Our target is quinol monooxygenase, with this sequence: MENVVITAVLSSKPGMEESLYKVLQKVVEPSRNEEGCMTYQLHQSLDDVGTFIFYEIWKNEEAVQSHIMSEHYKAYREQAESLIETRHVYRMKMV

Our starting binder is a nanobody, numbered sequentially along its chain: QVQLVESGGGLVQPGRSLRLSCAASGYTISTELMAWYRQAPGKQRELVASISGDGTTIYADSVKGRFTISRDNGKNTVYLQMNSLKPEDTAVYYCNVVYRNYWGQGTQVTVSS

Here is the predicted structure of the unmutated complex.
């Protein structure tokens, strides 16, 4: 089984940058504590404070399924919904 | 153009069954992590079931033993078999390609006597 590498790119609605940041911060530590989580990092753009990236590595797809079923993931998606302009998710490989 | 089209919803009495379909066009879903979500009136959207590219399934506790997610790659379609339906299952059901964040328009399921 190959590790699953995910990059999620999020842009806030205008004026929601700080609110989105606070919501995104809350999901980091619980996600890192999941059994199948190898990496879970939140990055903020230095040039656009409303642009954020999650960089994630999971052991396998079952770990991703468990993550999206978790209460902390549900809370993050719920709280972020009204704050986000765009959200794009990419499955990645190292080249 | 990518489209996900859900169908199979309707009004049914408690204890009955429905089978939802999610047909994908413009995108091959055979190896994708696919999910069904639902959103009840006044509630937030919640994950119901997922099926990985290799066929591993995970279910929300509220539907375990009653719902079954499956895939027919020959038809580029994902299904949700919903048995022993309860009023609490009333919601709009959405199909989702997890890694691409593609969503369908949803299909209404109403469980009422």
């Amino acid at each position: 089984m190959e590790n699953v590498v995910i990059t999620a790119v999020l842009s806030s609605k205008p004026g929601m940058e700080e609110s989105l940041y606070k919501v995104l911060q809350k999901v980091v530590e619980p996600s890192r504590n999941e059994e199948g989580c190898m990496t879970y990092q939140l990055h903020q753009s230095l040039d656009d404070v409303g642009t954020f990236i999650f960089y994630e590595i999971w052991k396998n797809e079952e770990a991703v399924q468990s993550h999206i079923m978790s209460e902390h993931y549900k809370a993050y998606r719920e709280q972020a919904e009204s704050l986000i302009e765009t959200r794009h998710v990419y499955r990645m490989k190292m080249v | 153009q990518v489209q996900l089209v859900e169908s199979g919803g309707g009004l049914v009495q408690p204890g009955r069954s429905l089978r939802l379909s999610c047909a994908a066009s413009g995108y091959t879903i055979s190896t994708e992590l696919m999910a069904w979500y639902r959103q009840a009136p006044g509630k937030q959207r919640e994950l119901v079931a997922s099926i990985s590219g290799d066929g591993t399934t995970i279910y929300a506790d509220s539907v375990k033993g009653r719902f079954t997610i499956s895939r027919d790659n020959g038809k580029n379609t994902v299904y949700l078999q919903m048995n022993s339906l309860k009023p609490e299952d009333t919601a709009v059901y959405y199909c989702n390609v997890v890694y691409r964040n593609y969503w369908g328009q949803g299909t209404q399921v109403t469980v009422s006597s």

All structures and effects on binding here are computed, and none has been tested by experiment.

We begin with Ser52→Asp in the binder's CDR2 loop, where the serine rests against the target's Glu61. Due to this replacement, the predicted interaction is severely undermined. The variant has no reliable placement on the target, plausibly because aspartate adds bulk and negative charge beside a glutamate. The starting design remains our reference, the best so far.

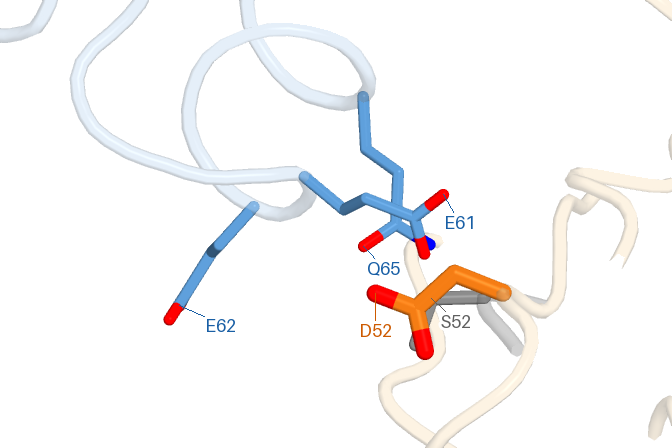
Ser52→Asp is overlaid on the earlier pose, with the old side chain gray, the new one orange, and target Glu61, Glu62 and Gln65 blue. In every panel, a dashed line is a polar contact in that particular model; the discussion ignores those that don't recur across predictions.

Next comes Leu33→Arg in CDR1, where the leucine lies against the target's Val64 and Gln65. The substitution sharply reduces predicted affinity, and no convincing complex emerges. Perhaps a long, charged side chain cannot match leucine's compact fit against this helix.

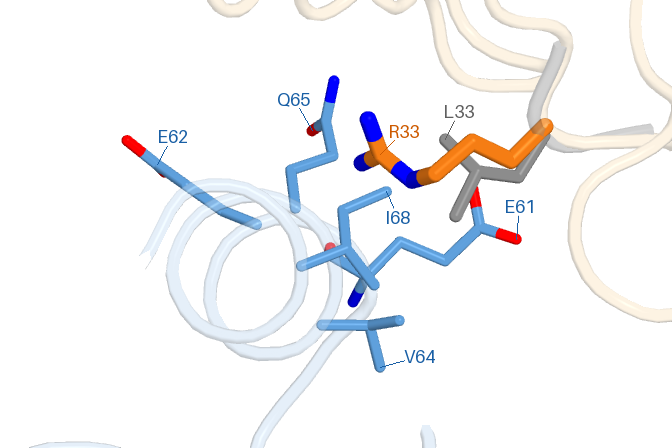
Leu33→Arg is overlaid on the earlier pose, near target Val64 and Gln65.

In CDR3, consider Tyr99→Phe. The tyrosine touches the target's Val4, Ile6 and Arg91, and both touches and hydrogen-bonds to Glu61. Removing its hydroxyl improves modelled binding, so this becomes the reference. Phenylalanine keeps the target's Ile6 and Arg91 and trades Val4 and Glu61 for Val64 and Val89. Elsewhere, binder Thr31 gains a backbone hydrogen bond to Arg91, while binder Gly53 loses its own to Glu61 and binder Leu33 leaves Val64. My reading is that these largely nonpolar strand residues suit a plain ring well enough to repay the losses.

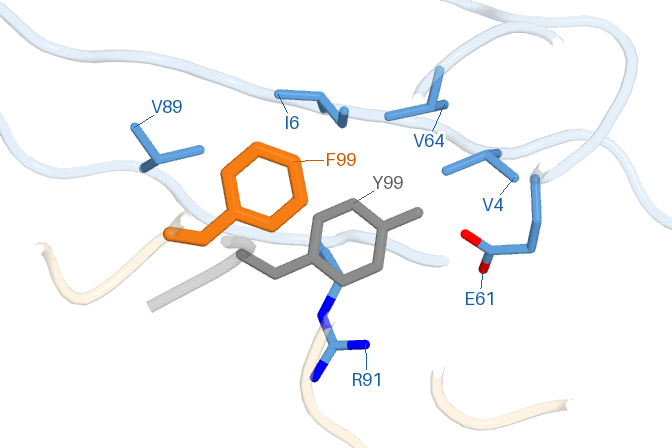
Tyr99→Phe appears with target Val4, Ile6, Glu61, Val64, Val89 and Arg91.

Our next step is Ser52→Asn, again at the serine beside the target's Glu61. Carrying it, the binder is expected to bind far worse than the reference. Its position on the target becomes uncertain. Asparagine is uncharged, so repulsion cannot explain both results here, and limited room seems the likelier common cause.

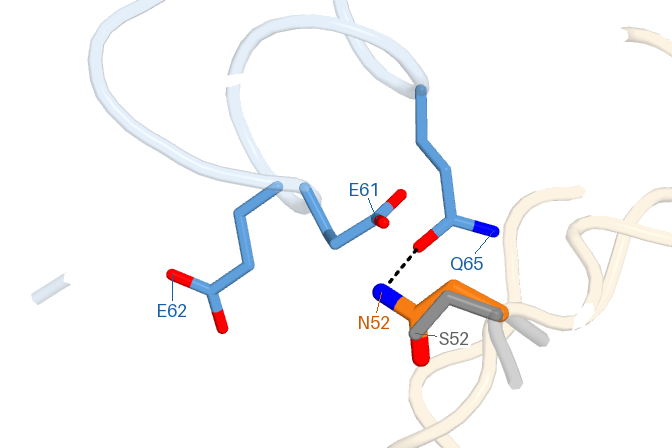
Ser52→Asn is shown beside target Glu61, Glu62 and Gln65.

Now take Leu33→Trp, at a leucine that currently leans on the target's Gln65. If I had to sum up the prediction in a word, it'd be worse, and by a long way. No dependable binding arrangement is found. Tryptophan is hydrophobic too, which suggests that size and shape matter here.

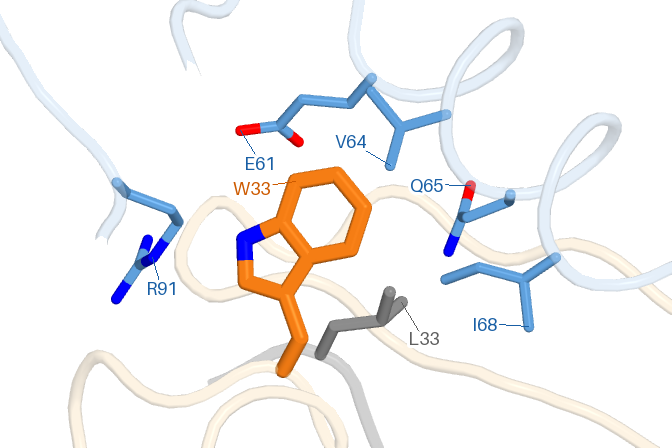
Leu33→Trp is drawn among target Glu61, Val64, Gln65, Ile68 and Arg91.

With Thr56→Phe, we change a CDR2 residue that touches the target's Glu62 and makes a backbone hydrogen bond to Gln65. Due to this replacement, the computed interaction is badly weakened, and the binder cannot be placed with confidence. A backbone bond could in principle survive a new side chain, but a large ring by the acidic Glu62 may push the loop out of position.

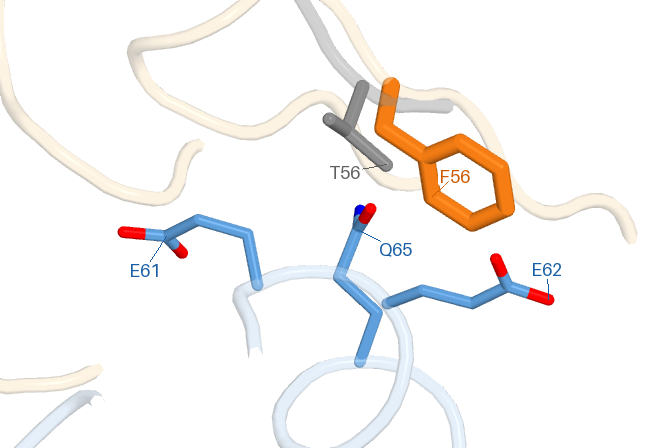
Thr56→Phe appears beside target Glu61, Glu62 and Gln65.

Ile51→Leu alters a CDR2 residue that only grazes the target's Gln65. The substitution greatly reduces predicted affinity. Leucine grazes Gln65 too, so the contacts don't explain the drop. Isoleucine's shape might help support the loop from within the nanobody.

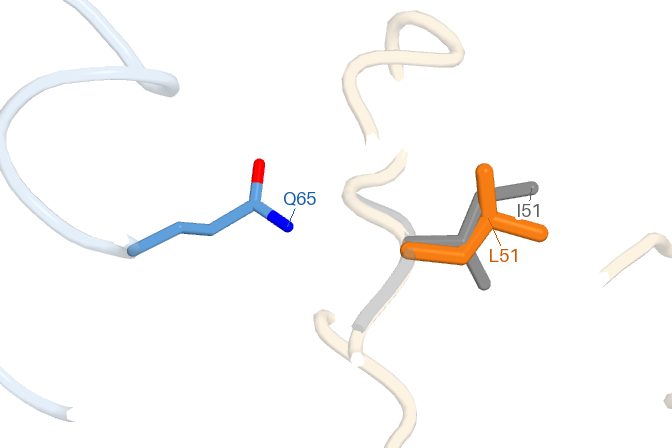
Ile51→Leu is shown with target Gln65.

Consider Thr57→Arg, at another CDR2 position that scarcely reaches the target's Gln65. It tends to leave modelled binding alone, and we keep the threonine. Arginine stays just as peripheral, although binder Asp54 picks up a contact with the target's Glu61. This side chain probably contributes little to the interface.

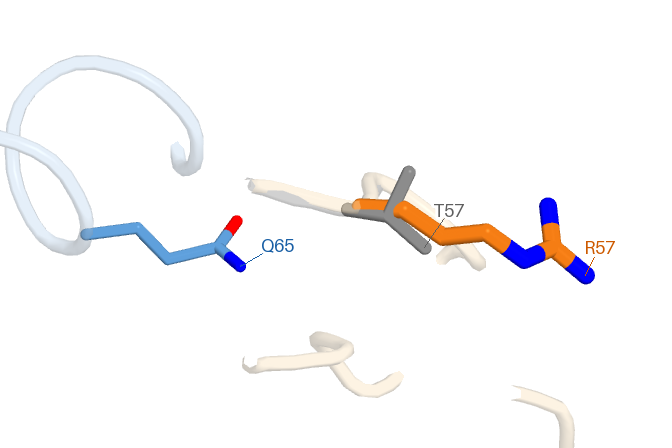
Thr57→Arg is drawn with target Gln65.

Back in CDR3, the next step is Val98→Trp, where the valine sits against the target's Ile68. With tryptophan there, the binder is predicted to bind far better than the reference, and takes its place. The ring keeps Ile68 and also reaches the target's Val89, which binder Phe99 gives up. Binder Gly53 regains its backbone hydrogen bond to Glu61, while binder Thr31 loses its bond to Arg91. The likely benefit is a broad hydrophobic surface bridging a helix and a strand of the target.

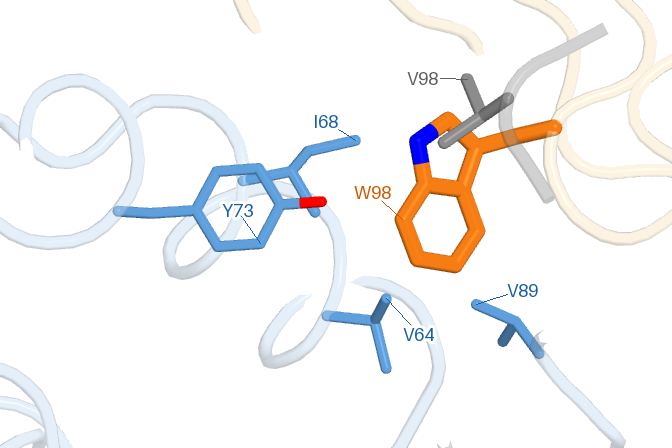
Val98→Trp appears among target Val64, Ile68, Tyr73 and Val89.

Ile51→Thr returns us to the isoleucine that brushes the target's Gln65. In a word, the predicted binding is worse. The marginal contact is unchanged and again offers no explanation. Threonine keeps isoleucine's branching pattern and leucine kept its hydrophobicity, so this position may need both.

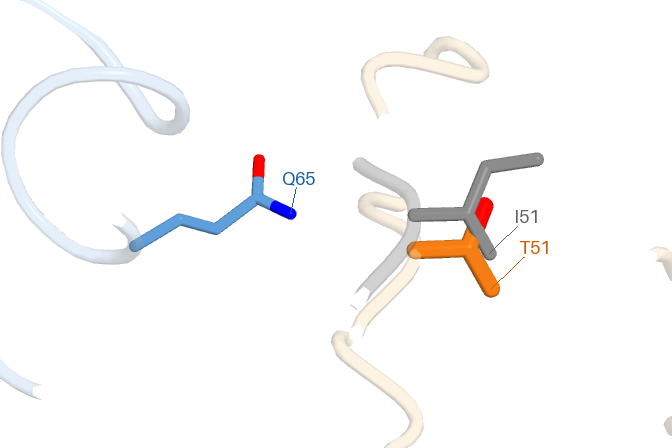
Ile51→Thr is shown alongside target Gln65.

Next is Ser52→Tyr, at the serine lying against the target's Glu61. Due to this change, the modelled interaction is heavily undermined, with no trustworthy complex to inspect. Tyrosine keeps a hydroxyl but carries it on a large ring, which fits the idea that space here is tight.

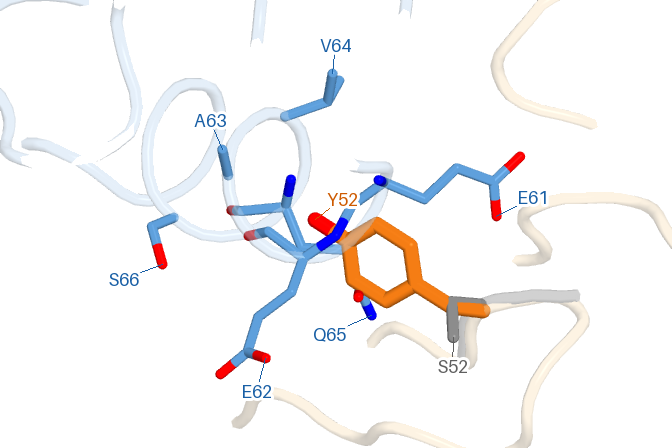
Ser52→Tyr is overlaid on the earlier pose, beside target residues Glu61 through Ser66.

Phe99→His changes the CDR3 ring that now rests on the target's Ile6 and Arg91. The substitution cuts predicted affinity steeply. Histidine holds only Arg91. Binder Trp98 takes up the contact with Ile6, and binder Gly53 loses its backbone bond to the target's Glu61. Together with the tyrosine comparison, this suggests that the site prefers a ring without polar groups.

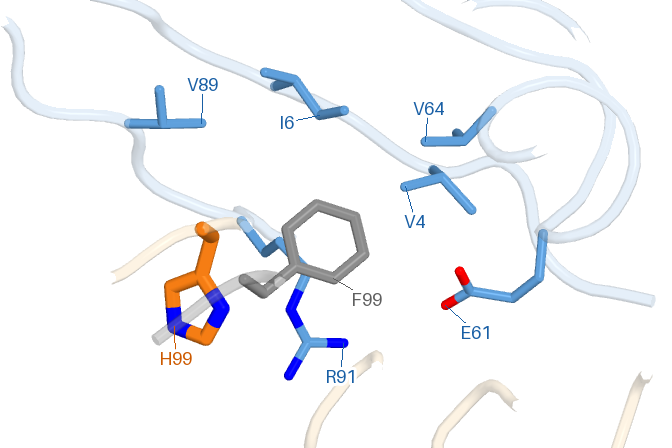
Phe99→His is drawn with target Val4, Ile6, Glu61, Val64, Val89 and Arg91.

Now consider Ser50→Ala in CDR2, where the serine has both backbone and side-chain hydrogen bonding with the target's Gln65. This worsens computed binding drastically, and leaves the binding geometry unresolved. Alanine lacks only the hydroxyl, so that group's bond to Gln65 is probably an important anchor.

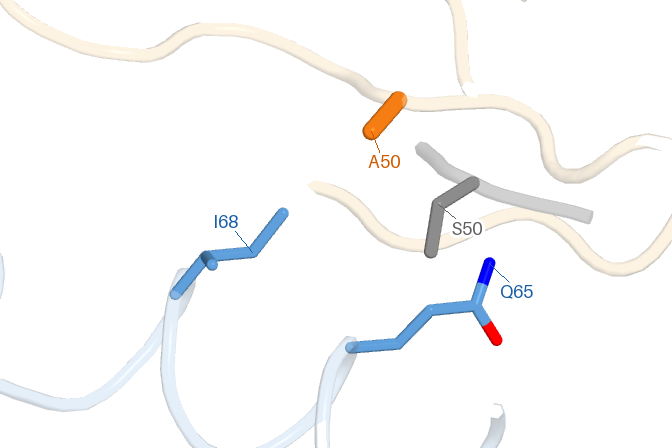
Ser50→Ala appears with target Gln65 and Ile68.

Ser50→Thr replaces that same hydrogen-bonding partner of the target's Gln65. Carrying threonine, the binder is expected to bind better than the reference, and we carry it forward. The backbone bond goes, but threonine still hydrogen-bonds to Gln65 and now nestles against it too. It seems to preserve the useful hydroxyl while its extra methyl makes a snugger fit.

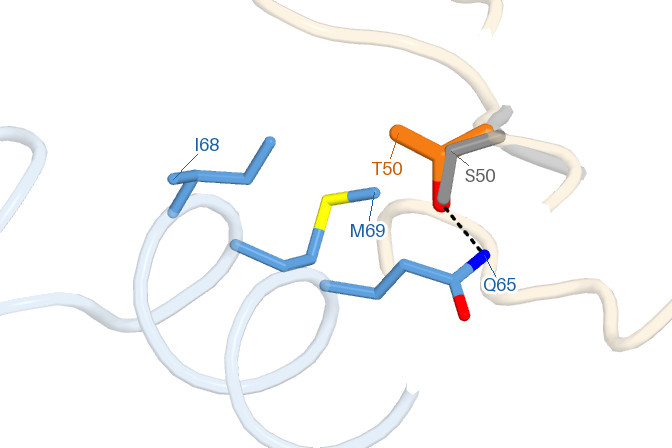
Ser50→Thr is shown near target Gln65, Ile68 and Met69.

Our next step, Thr57→Asp, revisits the threonine at the fringe of the target's Gln65. My one word for this prediction would be neutral, and the reference stands. Aspartate hardly meets Gln65 either, and binder Ile58 loses a contact with the target's Ser66. Both charges have been tolerated here, as we might expect of a side chain facing solvent.

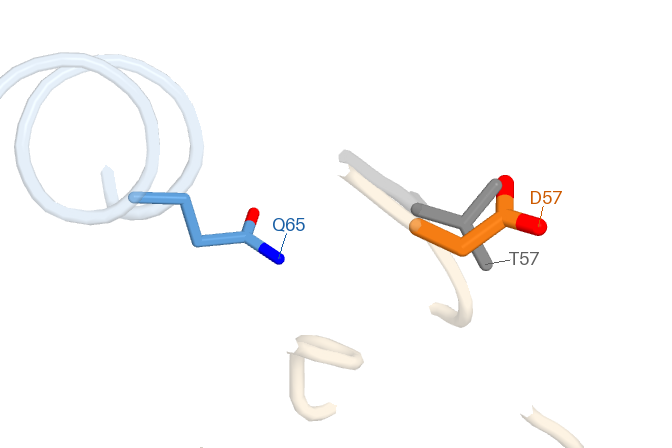
Thr57→Asp is drawn beside target Gln65.

With Leu33→His, we replace a CDR1 leucine that at this point touches the target's Glu61 and Gln65. Owing to the histidine, the predicted interaction is much weaker. No clear docking arrangement remains, possibly because a flat, polar ring fits poorly where a branched hydrocarbon sat.

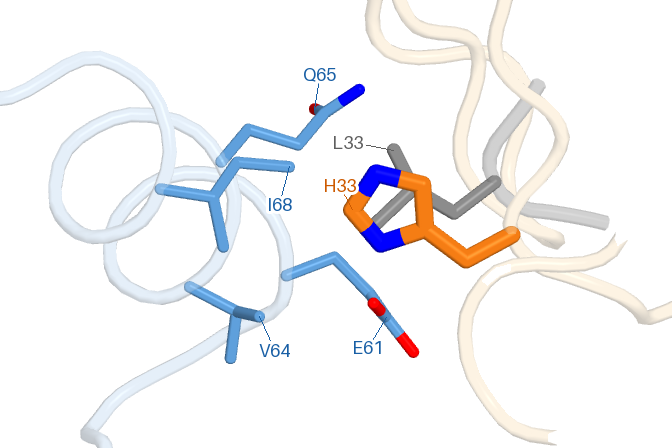
Leu33→His appears among target Glu61, Val64, Gln65 and Ile68.

Leu33→Ser puts a small side chain in that same spot against the target's Glu61 and Gln65. The substitution strongly reduces expected affinity, and the binder's placement is again in doubt. Crowding alone therefore seems unlikely to explain this position. Leucine probably supplies a combination of size, shape and nonpolar surface that all four alternatives lack.

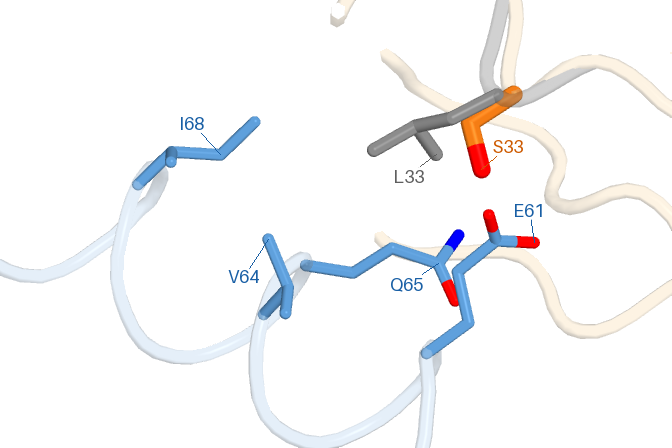
Leu33→Ser is overlaid on the earlier pose, near target Glu61, Val64, Gln65 and Ile68.

The best design overall is Ser50→Thr/Val98→Trp/Tyr99→Phe, predicted to bind far better than the start, with a confidently modelled interface. Here is its sequence: QVQLVESGGGLVQPGRSLRLSCAASGYTISTELMAWYRQAPGKQRELVATISGDGTTIYADSVKGRFTISRDNGKNTVYLQMNSLKPEDTAVYYCNVWFRNYWGQGTQVTVSS

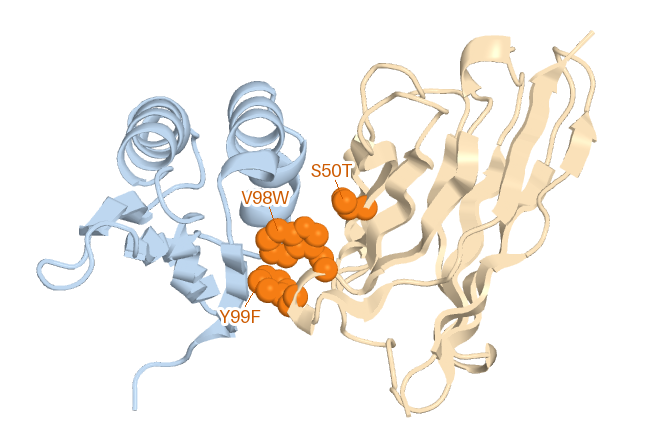
The whole final complex shows the target in pale blue and the binder in pale orange, with the side chains changed by Ser50→Thr/Val98→Trp/Tyr99→Phe as orange spheres.

So what does this target want from a binder? In CDR3, the predictions favor hydrophobic aromatic rings: tryptophan at 98 to span the target's Ile68 and Val89, and phenylalanine at 99 against its Ile6 and Arg91. Along the target helix bearing Glu61, Glu62 and Gln65, they favor compact side chains. That means a hydroxyl at binder position 50, preferably threonine's, to bond with Gln65, together with leucine at 33, serine at 52 and threonine at 56. Backbone hydrogen bonds from binder Gly53 and Thr56 complete that patch.

Other modelled contacts come from positions that were never varied, so their preferences remain open. Binder Glu32 forms a salt bridge with the target's Arg91, binder Leu47 and Ile58 cover the target surface around Met69, and binder Gln44 meets the target's Glu78 and Glu81.

The predictions argue against enlarging binder position 52, putting a bulky ring at 56, removing the hydroxyl at 50 or making the ring at 99 more polar. They also favor leaving Leu33 and Ile51 alone, even though the latter hardly meets the target. If you need to adjust charge, they point to position 57, which accepts either sign with little change in computed binding.